Reshaping an antibody Fv against an enterococcal fibronectin type-III domain

The site on this fibronectin type-III domain-containing protein from Enterococcus is chemically mixed. Its strands expose glutamates and lysines close together, while the adjoining loops offer hydrophobic side chains and backbone groups. An antibody has to cover the greasy parts and still compensate the polar ones for the water it displaces.

The target sequence is: MAPDAPSIEVTAGDGKVSYKLTDPSGASDITGYKILYRTGSAIFTEKEVTTKTGDISGLTNGSEYEFKAQTKNEIGYGKESAIVKITPTPA

The starting Fv is: VH: QVQLQQPGAEVVKPGASVRLSCKASGYTFTDYYMNWVKQRPGQGLEWIGNIRPYNGDENHNEKFKSKATLTADTSSSTAYMQLSSLTSDDSAVYYCARGTFSQYNFEYWGQGTTLTVSS VL: DVQMTQSPASLSVSVGETVTITCRASENIDNYLAWYQQKQGKSPQLLVYAASKLHAGVPSRFSGSGSGTQYSLKINSLQSEDFGSYYCQHNYIYPLTFGSGTKLEIK

Here is the predicted structure of the unmutated complex.
């Protein structure tokens, strides 16, 4: 089966957002993650990542972004996390 | 190497239904939306909709919502589009397409299936 | 829905000329715009994404520009292999929509 949803925590940076993922309870054989993010009503941008912490760069300071994540195993990507909101801010 | 394989041609009668296929290879089929695009002879491109194969999440152009049904078979890595109640207006080339990082910049296209609706 | 108004509908030009094709979106699409080339009888091919970024393998004579609602594709020193049709497409909100296309023909 594909995995349950991870949880995602985000921290605002200058033109970027730092993320921290927590694996869903009971998950095994995780091979990766997907971060989904957007501002306004735009279609979500998706980024594949292999680590539970990292940065999403190239974001507009002052714009509120929505973030969510998925966990991947050999079956594929699973359920989406809840959305968290954050606004990048100048240093 | 990502490849999207489509049959070259389909001929069907008005009023019938047809199911067009798009077999994906070279990537994890369930990870990405599969998009469908219509092009009538000598005309531009129209986005029909997309489907995410694992969870069945779909987005449709309202213009095609009653015409096109999107499905995916994860065991064969094949996306399908069924077109119903066919008329001559449905005669077109139909492409499947997949994005990359941004998923909506269609980097990979099938070769297209030419559908002819003829009595 | 976001409407894409593409112009011109066609151009008749010679090899070596510089061509500009424009697209206007009915609302801000925030650089969520791609350009495609389609040669006769072939599938479309991605040229430009995010308004100005060249897709891998695309010659540097192609460039995209614009912001907000106004976008352009420029082809410097047109080559014989550049004839065909060109389409813009936004990927900002659903539904995705294409411009009506520009047919680039040899003079």
């Amino acid at each position: 089966m594909a995995p349950d949803a991870p949880s995602i925590e985000v921290t605002a940076g200058d033109g970027k957002v730092s993320y921290k993922l927590t694996d869903p309870s009971g998950a095994s054989d995780i091979t990766g993650y997907k971060i989904l993010y957007r501002t306004g009503s735009a279609i979500f941008t998706e980024k594949e990542v292999t680590t539970k912490t990292g940065d999403i760069s190239g974001l507009t300071n002052g714009s509120e972004y929505e973030f969510k994540a998925q966990t991947k195993n050999e079956i594929g990507y699973g359920k989406e996390s809840a959305i968290v909101k954050i606004t990048p801010t100048p240093a | 190497q990502v490849q999207l394989q489509q049959p070259g041609a389909e001929v069907v009668k008005p009023g019938a239904s047809v199911r067009l296929s798009c077999k994906a290879s070279g990537y994890t089929f369930t990870d990405y939306y599969m998009n469908w695009v219509k092009q009538r002879p000598g005309q531009g491109l129209e986005w029909i909709g997309n489907i995410r194969p694992y969870n069945g999440d779909e987005n449709h152009n309202e213009k095609f919502k009653s015409k096109a049904t999107l499905t995916a078979d994860t065991s064969s890595s094949t996306a399908y589009m069924q077109l119903s109640s066919l008329t001559s207006d449905d005669s077109a080339v139909y492409y499947c397409a997949r994005g990359t990082f941004s998923q909506y910049n269609f980097e990979y296209w099938g070769q297209g299936t030419t559908l002819t609706v003829s009595s | 829905d976001v409407q894409m108004t593409q112009s011109p509908a066609s151009l008749s030009v010679s090899v070596g000329e510089t061509v500009t094709i424009t697209c206007r979106a009915s609302e801000n699409i925030d650089n969520y715009l791609a350009w495609y080339q389609q040669k006769q009888g072939k599938s479309p091919q991605l040229l430009v994404y995010a308004a100005s970024k060249l897709h891998a393998g695309v010659p540097s004579r192609f460039s995209g520009s614009g912001s907000g609602t106004q976008y352009s594709l420029k082809i410097n020193s047109l080559q014989s292999e550049d004839f065909g049709s060109y389409y813009c497409q936004h990927n900002y909100i659903y539904p995705l929509t294409f411009g009506s296309g520009t047919k680039l023909e040899i003079k």

Every structure and binding outcome here is computed, and none is measured. Numbering runs sequentially along each chain and follows no antibody scheme. Each mutant is made from the best design so far, the reference, and compared with it.

At the start, heavy-chain D31 lies against target Y77 and forms a salt bridge with K72, while heavy-chain R52 pairs with target E80. Each also sits near a like charge on the target, E48 and K34 respectively. Heavy-chain F101 rests on target E46. Heavy-chain Y104 and light-chain Y92, I93 and Y94 gather around the target loop from S41 to I43.

The mutant with heavy-chain R52Q is predicted to underperform the reference and is dropped. In CDR-H2, the arginine pairs with target E80, whereas the glutamine mutant cannot be placed reliably. The salt bridge is probably worth more than any relief from repulsion by target K34.

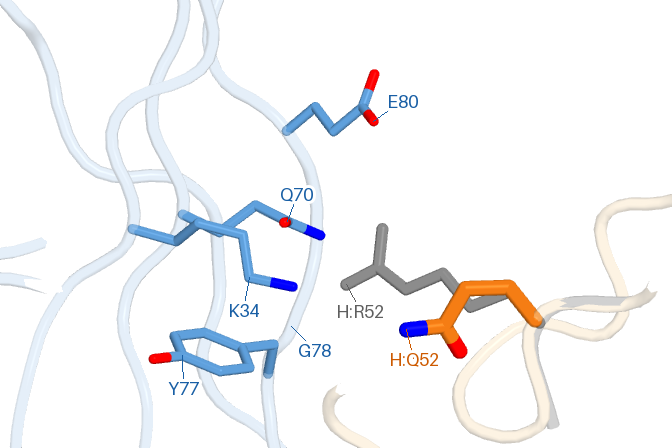
Heavy-chain R52Q is laid onto the earlier pose, with the old side chain gray, the new one orange, and target K34, Q70, Y77, G78 and E80 blue. Dashes in these pictures mark polar contacts in a single prediction; the description keeps to bonds found in a majority of the models.

For light-chain Y92L, the calculation gives essentially unaltered binding, so the tyrosine stays. This CDR-L3 residue covers target A42 and makes a backbone-to-backbone hydrogen bond with I43. Leucine could make the same bond, which may explain the tolerance, but the mutant's pose is too uncertain to confirm that.

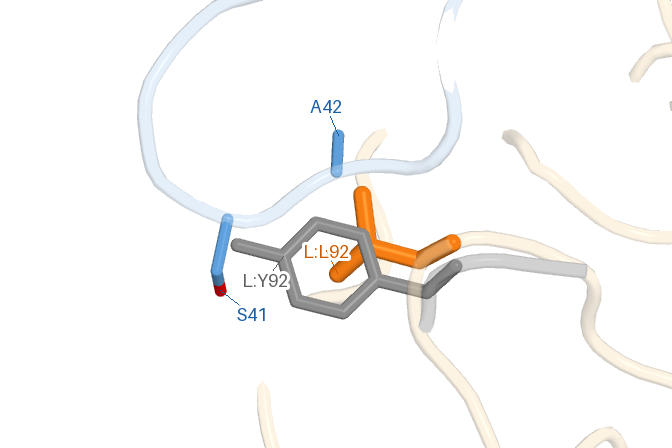
Light-chain Y92L is shown beside target S41 and A42.

With heavy-chain Y32H in place, the Fv is expected to bind more loosely, and the reference stands. The CDR-H1 tyrosine only grazes target E48, and the histidine mutant has no dependable pose. So slight a contact does not explain the loss.

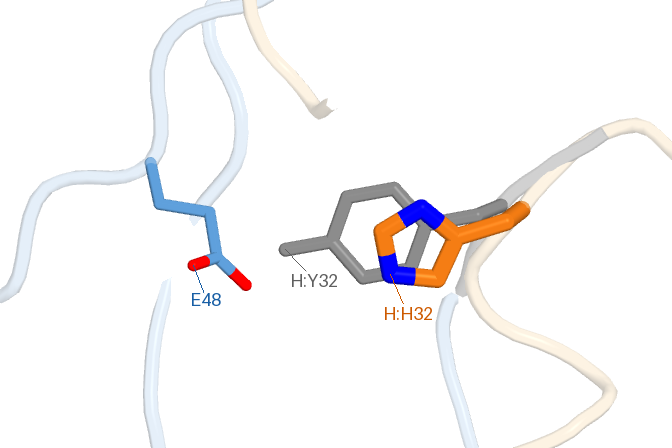
Heavy-chain Y32H is shown near target E48.

Think of heavy-chain Y54Q/light-chain I93V as a predicted upgrade to binding, and the new reference. In CDR-H2, the tyrosine brushes target A2, I75 and Y77, while glutamine brushes only Y77. In CDR-L3, valine sits against target S41 as isoleucine does. Both side chains shrink, but the contacts offer no clear cause for the gain, and neither substitution can be credited alone.

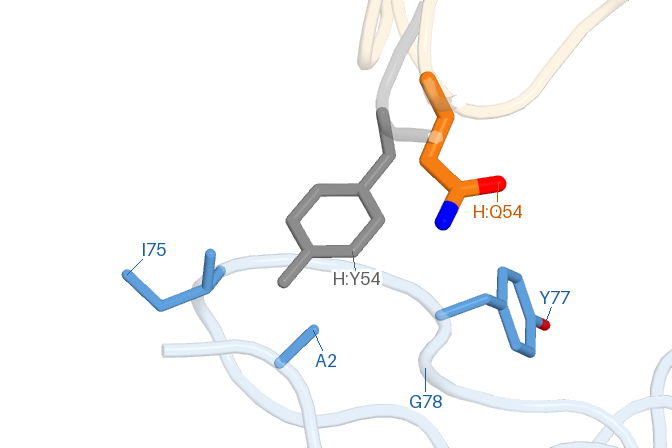
Heavy-chain Y54Q is shown with target A2, I75, Y77 and G78.

The mutant with heavy-chain D31Q matches the reference in predicted binding and is not carried forward. Glutamine at this CDR-H1 position keeps the contact with target Y77 but gives up the salt bridge to K72. That ion pair apparently contributes little on balance, as is common where water competes for the charges.

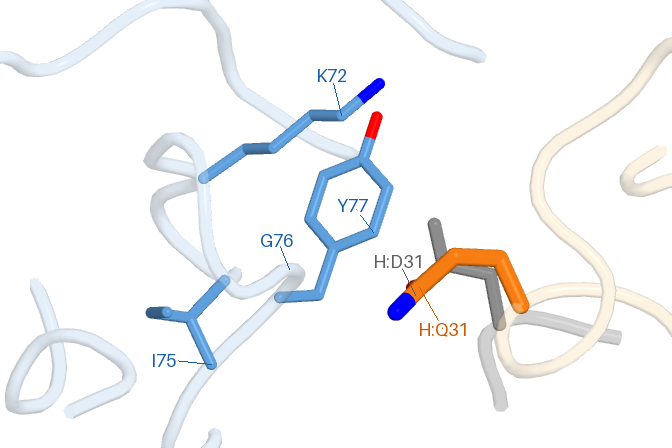
Heavy-chain D31Q is shown with target K72, I75, G76 and Y77.

Computed binding for light-chain Y32W is far weaker, and the substitution is discarded. The CDR-L1 tyrosine lightly touches target I43 and T45, and with tryptophan the complex has no well-defined arrangement. The broad, rigid indole may fit poorly against this stretch of the target.

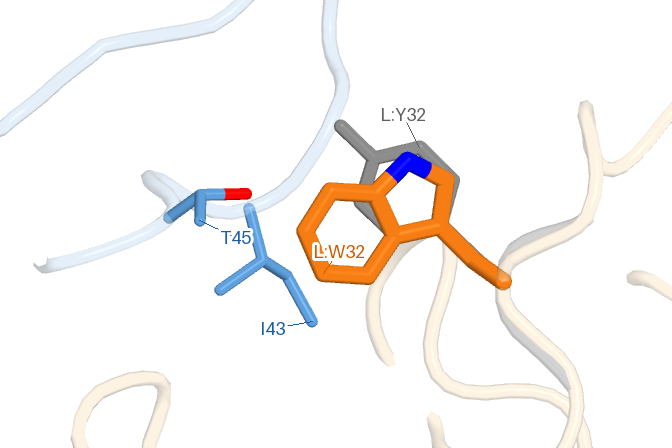
Light-chain Y32W is overlaid on the earlier pose beside target I43 and T45.

Once heavy-chain F101R is introduced, the Fv is predicted to bind far more loosely, so phenylalanine stays. In the reference, this CDR-H3 ring lies across target K34, E46 and E48. Arginine might seem a natural partner for the glutamates, yet the mutant cannot be positioned with confidence. The ring plausibly uses the aliphatic stems of these side chains, whereas arginine would bring a positive charge near the lysine.

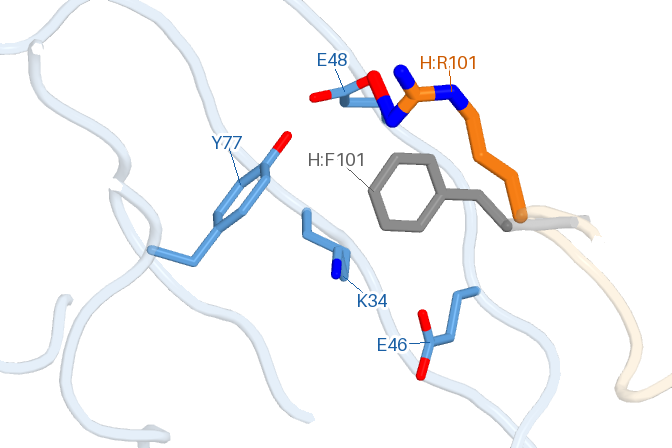
Heavy-chain F101R is shown with target K34, E46, E48 and Y77.

Heavy-chain S102K amounts to a large downgrade in modelled binding and is left behind. The CDR-H3 serine just reaches target T45 and E46, and the lysine mutant yields no trustworthy pose. A nearby glutamate is evidently not enough, perhaps because a long side chain has no room here or disturbs the loop.

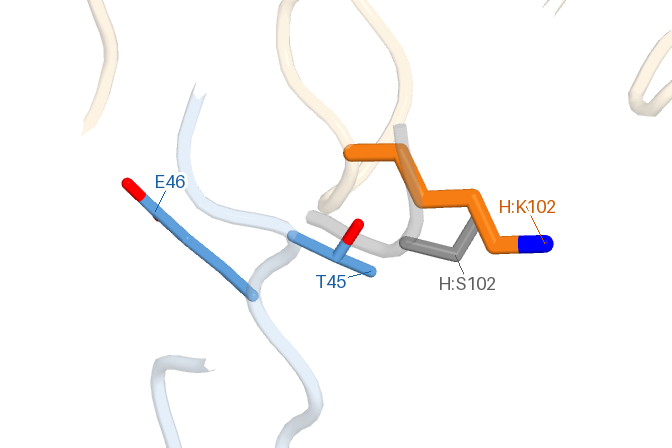
Heavy-chain S102K is overlaid on the earlier pose near target T45 and E46.

The mutant with heavy-chain Y104R is predicted to outbind the reference and takes its place. Both the old and new CDR-H3 side chains lie against target I43, so arginine preserves the packing. It also brings a positive charge into the neighbourhood of target E46, a likely source of the gain.

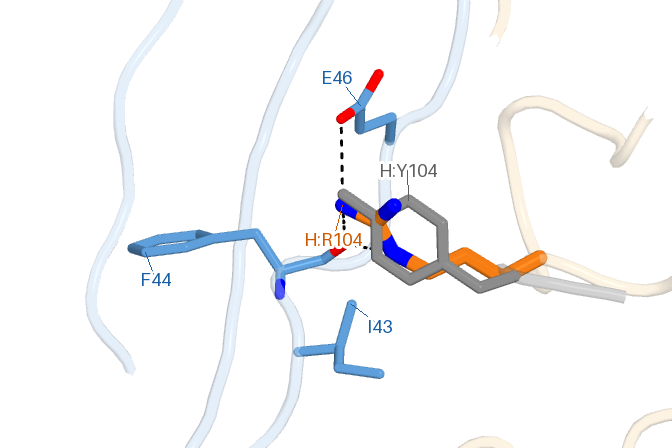
Heavy-chain Y104R is shown with target I43, F44 and E46.

For light-chain Y32R, the calculation gives far tighter binding, and this mutant becomes the reference. The tyrosine by now only skims target A42 and T45, while arginine hydrogen-bonds to T45 and the backbone of I43. Set beside the tryptophan result, this suggests that the position rewards flexible reach and hydrogen-bond donors over aromatic bulk. Adjustments elsewhere may contribute: heavy-chain D31 gains a hydrogen bond to the backbone of target Y77, and heavy-chain Q54 moves its own bond from the backbone of target Y77 to that of G78.

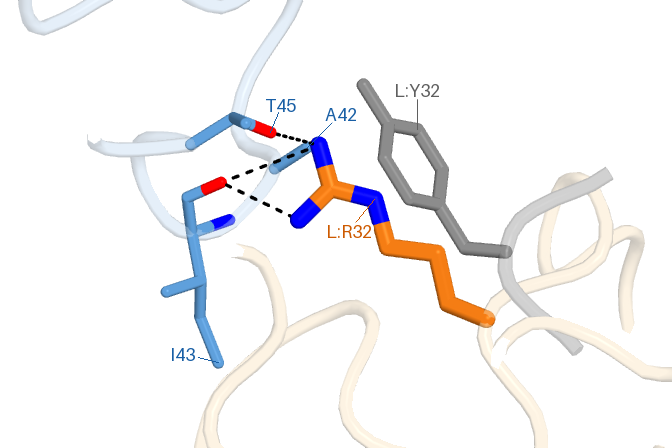
Light-chain Y32R is shown with target A42, I43 and T45.

With heavy-chain G99Y in place, the Fv is expected to bind more loosely, so glycine is kept. Neither residue makes steady contact with the target from this CDR-H3 position. However, heavy-chain S102 gains a backbone-to-backbone bond with target E46, heavy-chain R52 loses the salt bridge it now makes to that glutamate, and heavy-chain Q54 loses its bond to target G78. The added ring probably acts indirectly, by reshaping the loop.

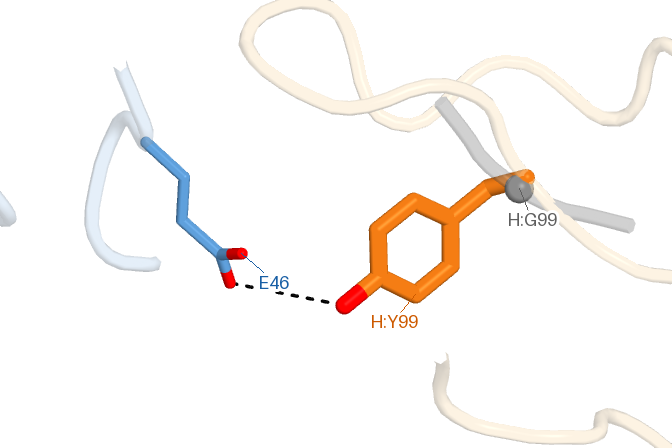
Heavy-chain G99Y is shown with target E46.

Think of light-chain Y94V as a severe downgrade to predicted binding, which leaves the reference as it is. The CDR-L3 tyrosine leans on target I43, and the valine mutant's placement is unresolved. A short, branched side chain probably cannot reach far enough to cover the isoleucine.

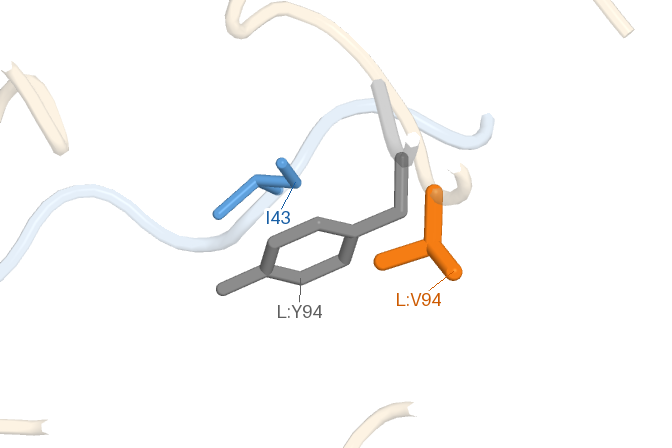
Light-chain Y94V is shown beside target I43.

The mutant with heavy-chain D31N/light-chain Y94K falls far below the reference in predicted binding and is rejected. In the reference, the aspartate contacts target Y77 and hydrogen-bonds to its backbone, while the tyrosine covers target I43. The mutant gives no reliable geometry to compare. Earlier results at both positions cast more suspicion on losing the tyrosine, but the aspartate's contacts have since changed, and the effects cannot be separated.

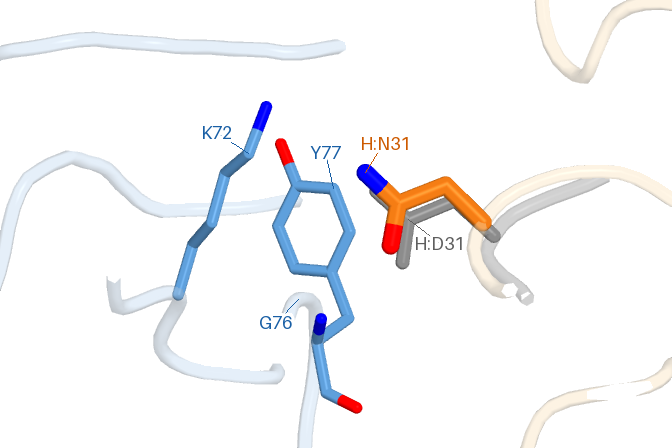
Heavy-chain D31N is overlaid on the earlier pose with target K72, G76 and Y77.

Computed binding for heavy-chain D57E is about the same, and aspartate is retained. Neither acid engages the target steadily from this CDR-H2 position, so an extra methylene with the same charge presumably has little to affect.

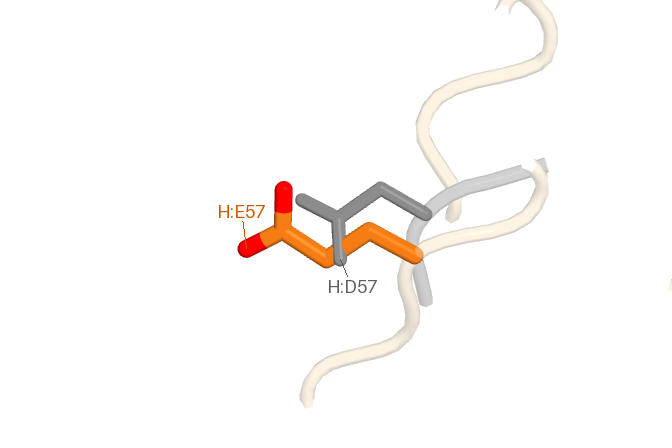
Heavy-chain D57E is shown with no target residue close enough to draw.

Once heavy-chain R104K is introduced, the Fv is predicted to bind much as before, and the reference keeps arginine. That arginine now lies against target I43 and E46, forms a salt bridge with E46 and hydrogen-bonds to the backbone of F44. Lysine retains just the I43 contact and the salt bridge. This argues that a positive charge on a long aliphatic stem is what counts, and that the backbone bond is dispensable.

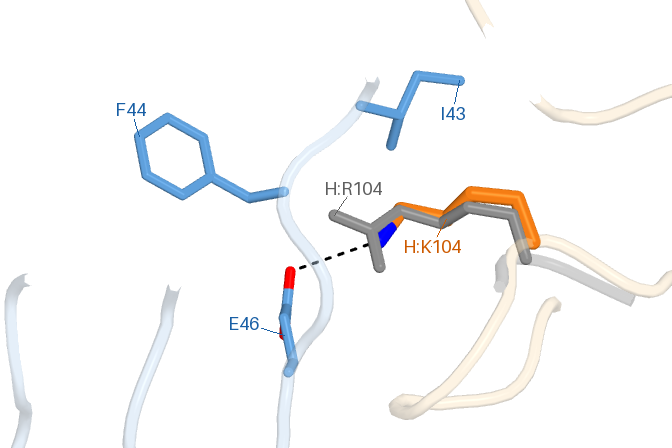
Heavy-chain R104K is shown with target I43, F44 and E46.

Light-chain N91Y/V93I is a downgrade in modelled binding, and neither CDR-L3 substitution is kept. Tyrosine, like asparagine, makes only glancing contact with target I43. The restored isoleucine settles against target S41, where valine merely brushes S41, A42 and I43. Across the interface, heavy-chain D31 regains its salt bridge to target K72, but it and heavy-chain Q54 lose their bonds to the target backbone at Y77 and G78. The added bulk may shift the whole Fv, though neither substitution can be singled out.

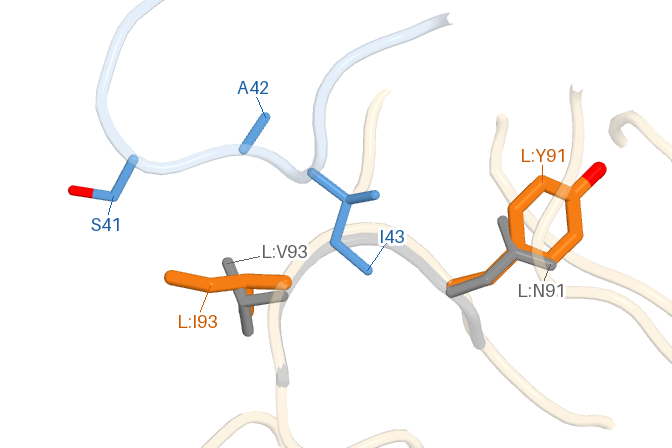
Light-chain N91Y/V93I is shown with target S41, A42 and I43.

The mutant with light-chain L96F is predicted to underperform the reference and is set aside. The CDR-L3 leucine hardly reaches target I43, while phenylalanine makes fuller contact with it. That does not explain the loss, although the ring could be crowding its neighbours.

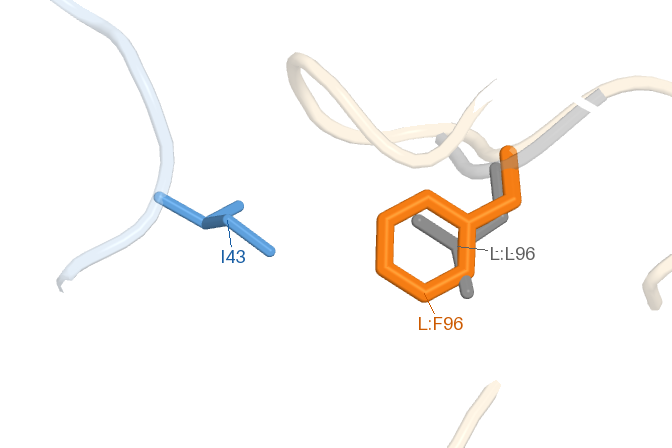
Light-chain L96F is shown beside target I43.

The best design overall carries heavy-chain Y54Q/Y104R and light-chain Y32R/I93V. It is predicted to bind far better than the starting Fv, and its interface is modelled with moderate confidence.

Its sequence is: VH: QVQLQQPGAEVVKPGASVRLSCKASGYTFTDYYMNWVKQRPGQGLEWIGNIRPQNGDENHNEKFKSKATLTADTSSSTAYMQLSSLTSDDSAVYYCARGTFSQRNFEYWGQGTTLTVSS VL: DVQMTQSPASLSVSVGETVTITCRASENIDNRLAWYQQKQGKSPQLLVYAASKLHAGVPSRFSGSGSGTQYSLKINSLQSEDFGSYYCQHNYVYPLTFGSGTKLEIK

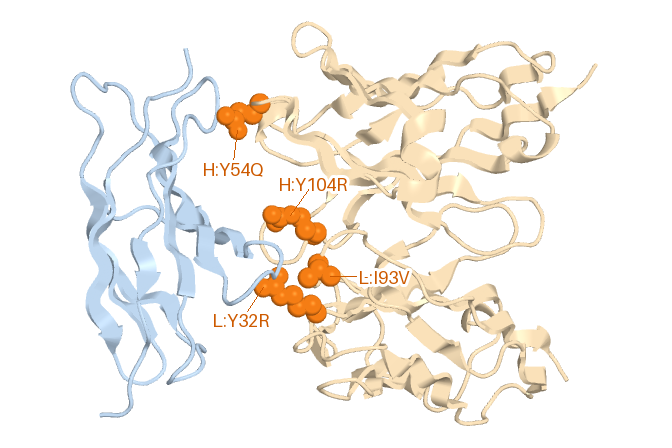
The whole final complex shows the target in pale blue and the Fv in pale orange, with side chains that differ from the start as orange spheres.

The predictions favor a binder that surrounds target I43 and satisfies the polar groups beside it. That means arginine at light-chain 32 to reach target T45 and the I43 backbone, tyrosine at light-chain 94 to cover the isoleucine, and arginine or lysine at heavy-chain 104 to lie along it and pair with target E46. Light-chain 92 bonds to this loop through its backbone and appears to tolerate leucine as well as tyrosine.

Over the charged strands, the predictions favor keeping phenylalanine at heavy-chain 101 and a salt-bridging arginine at heavy-chain 52. Polar side chains at heavy-chain 31 and 54 suit the target backbone at Y77 and G78, while a salt bridge to target K72 seems optional. Tyrosine is preferred to histidine at heavy-chain 32, for reasons the contacts leave open. The changes to avoid are long cations at heavy-chain 101 and 102, despite the nearby glutamates, and added aromatic bulk at heavy-chain 99 or light-chain 32 and 96. Enlarging light-chain 91 and 93 together also weakens predicted binding.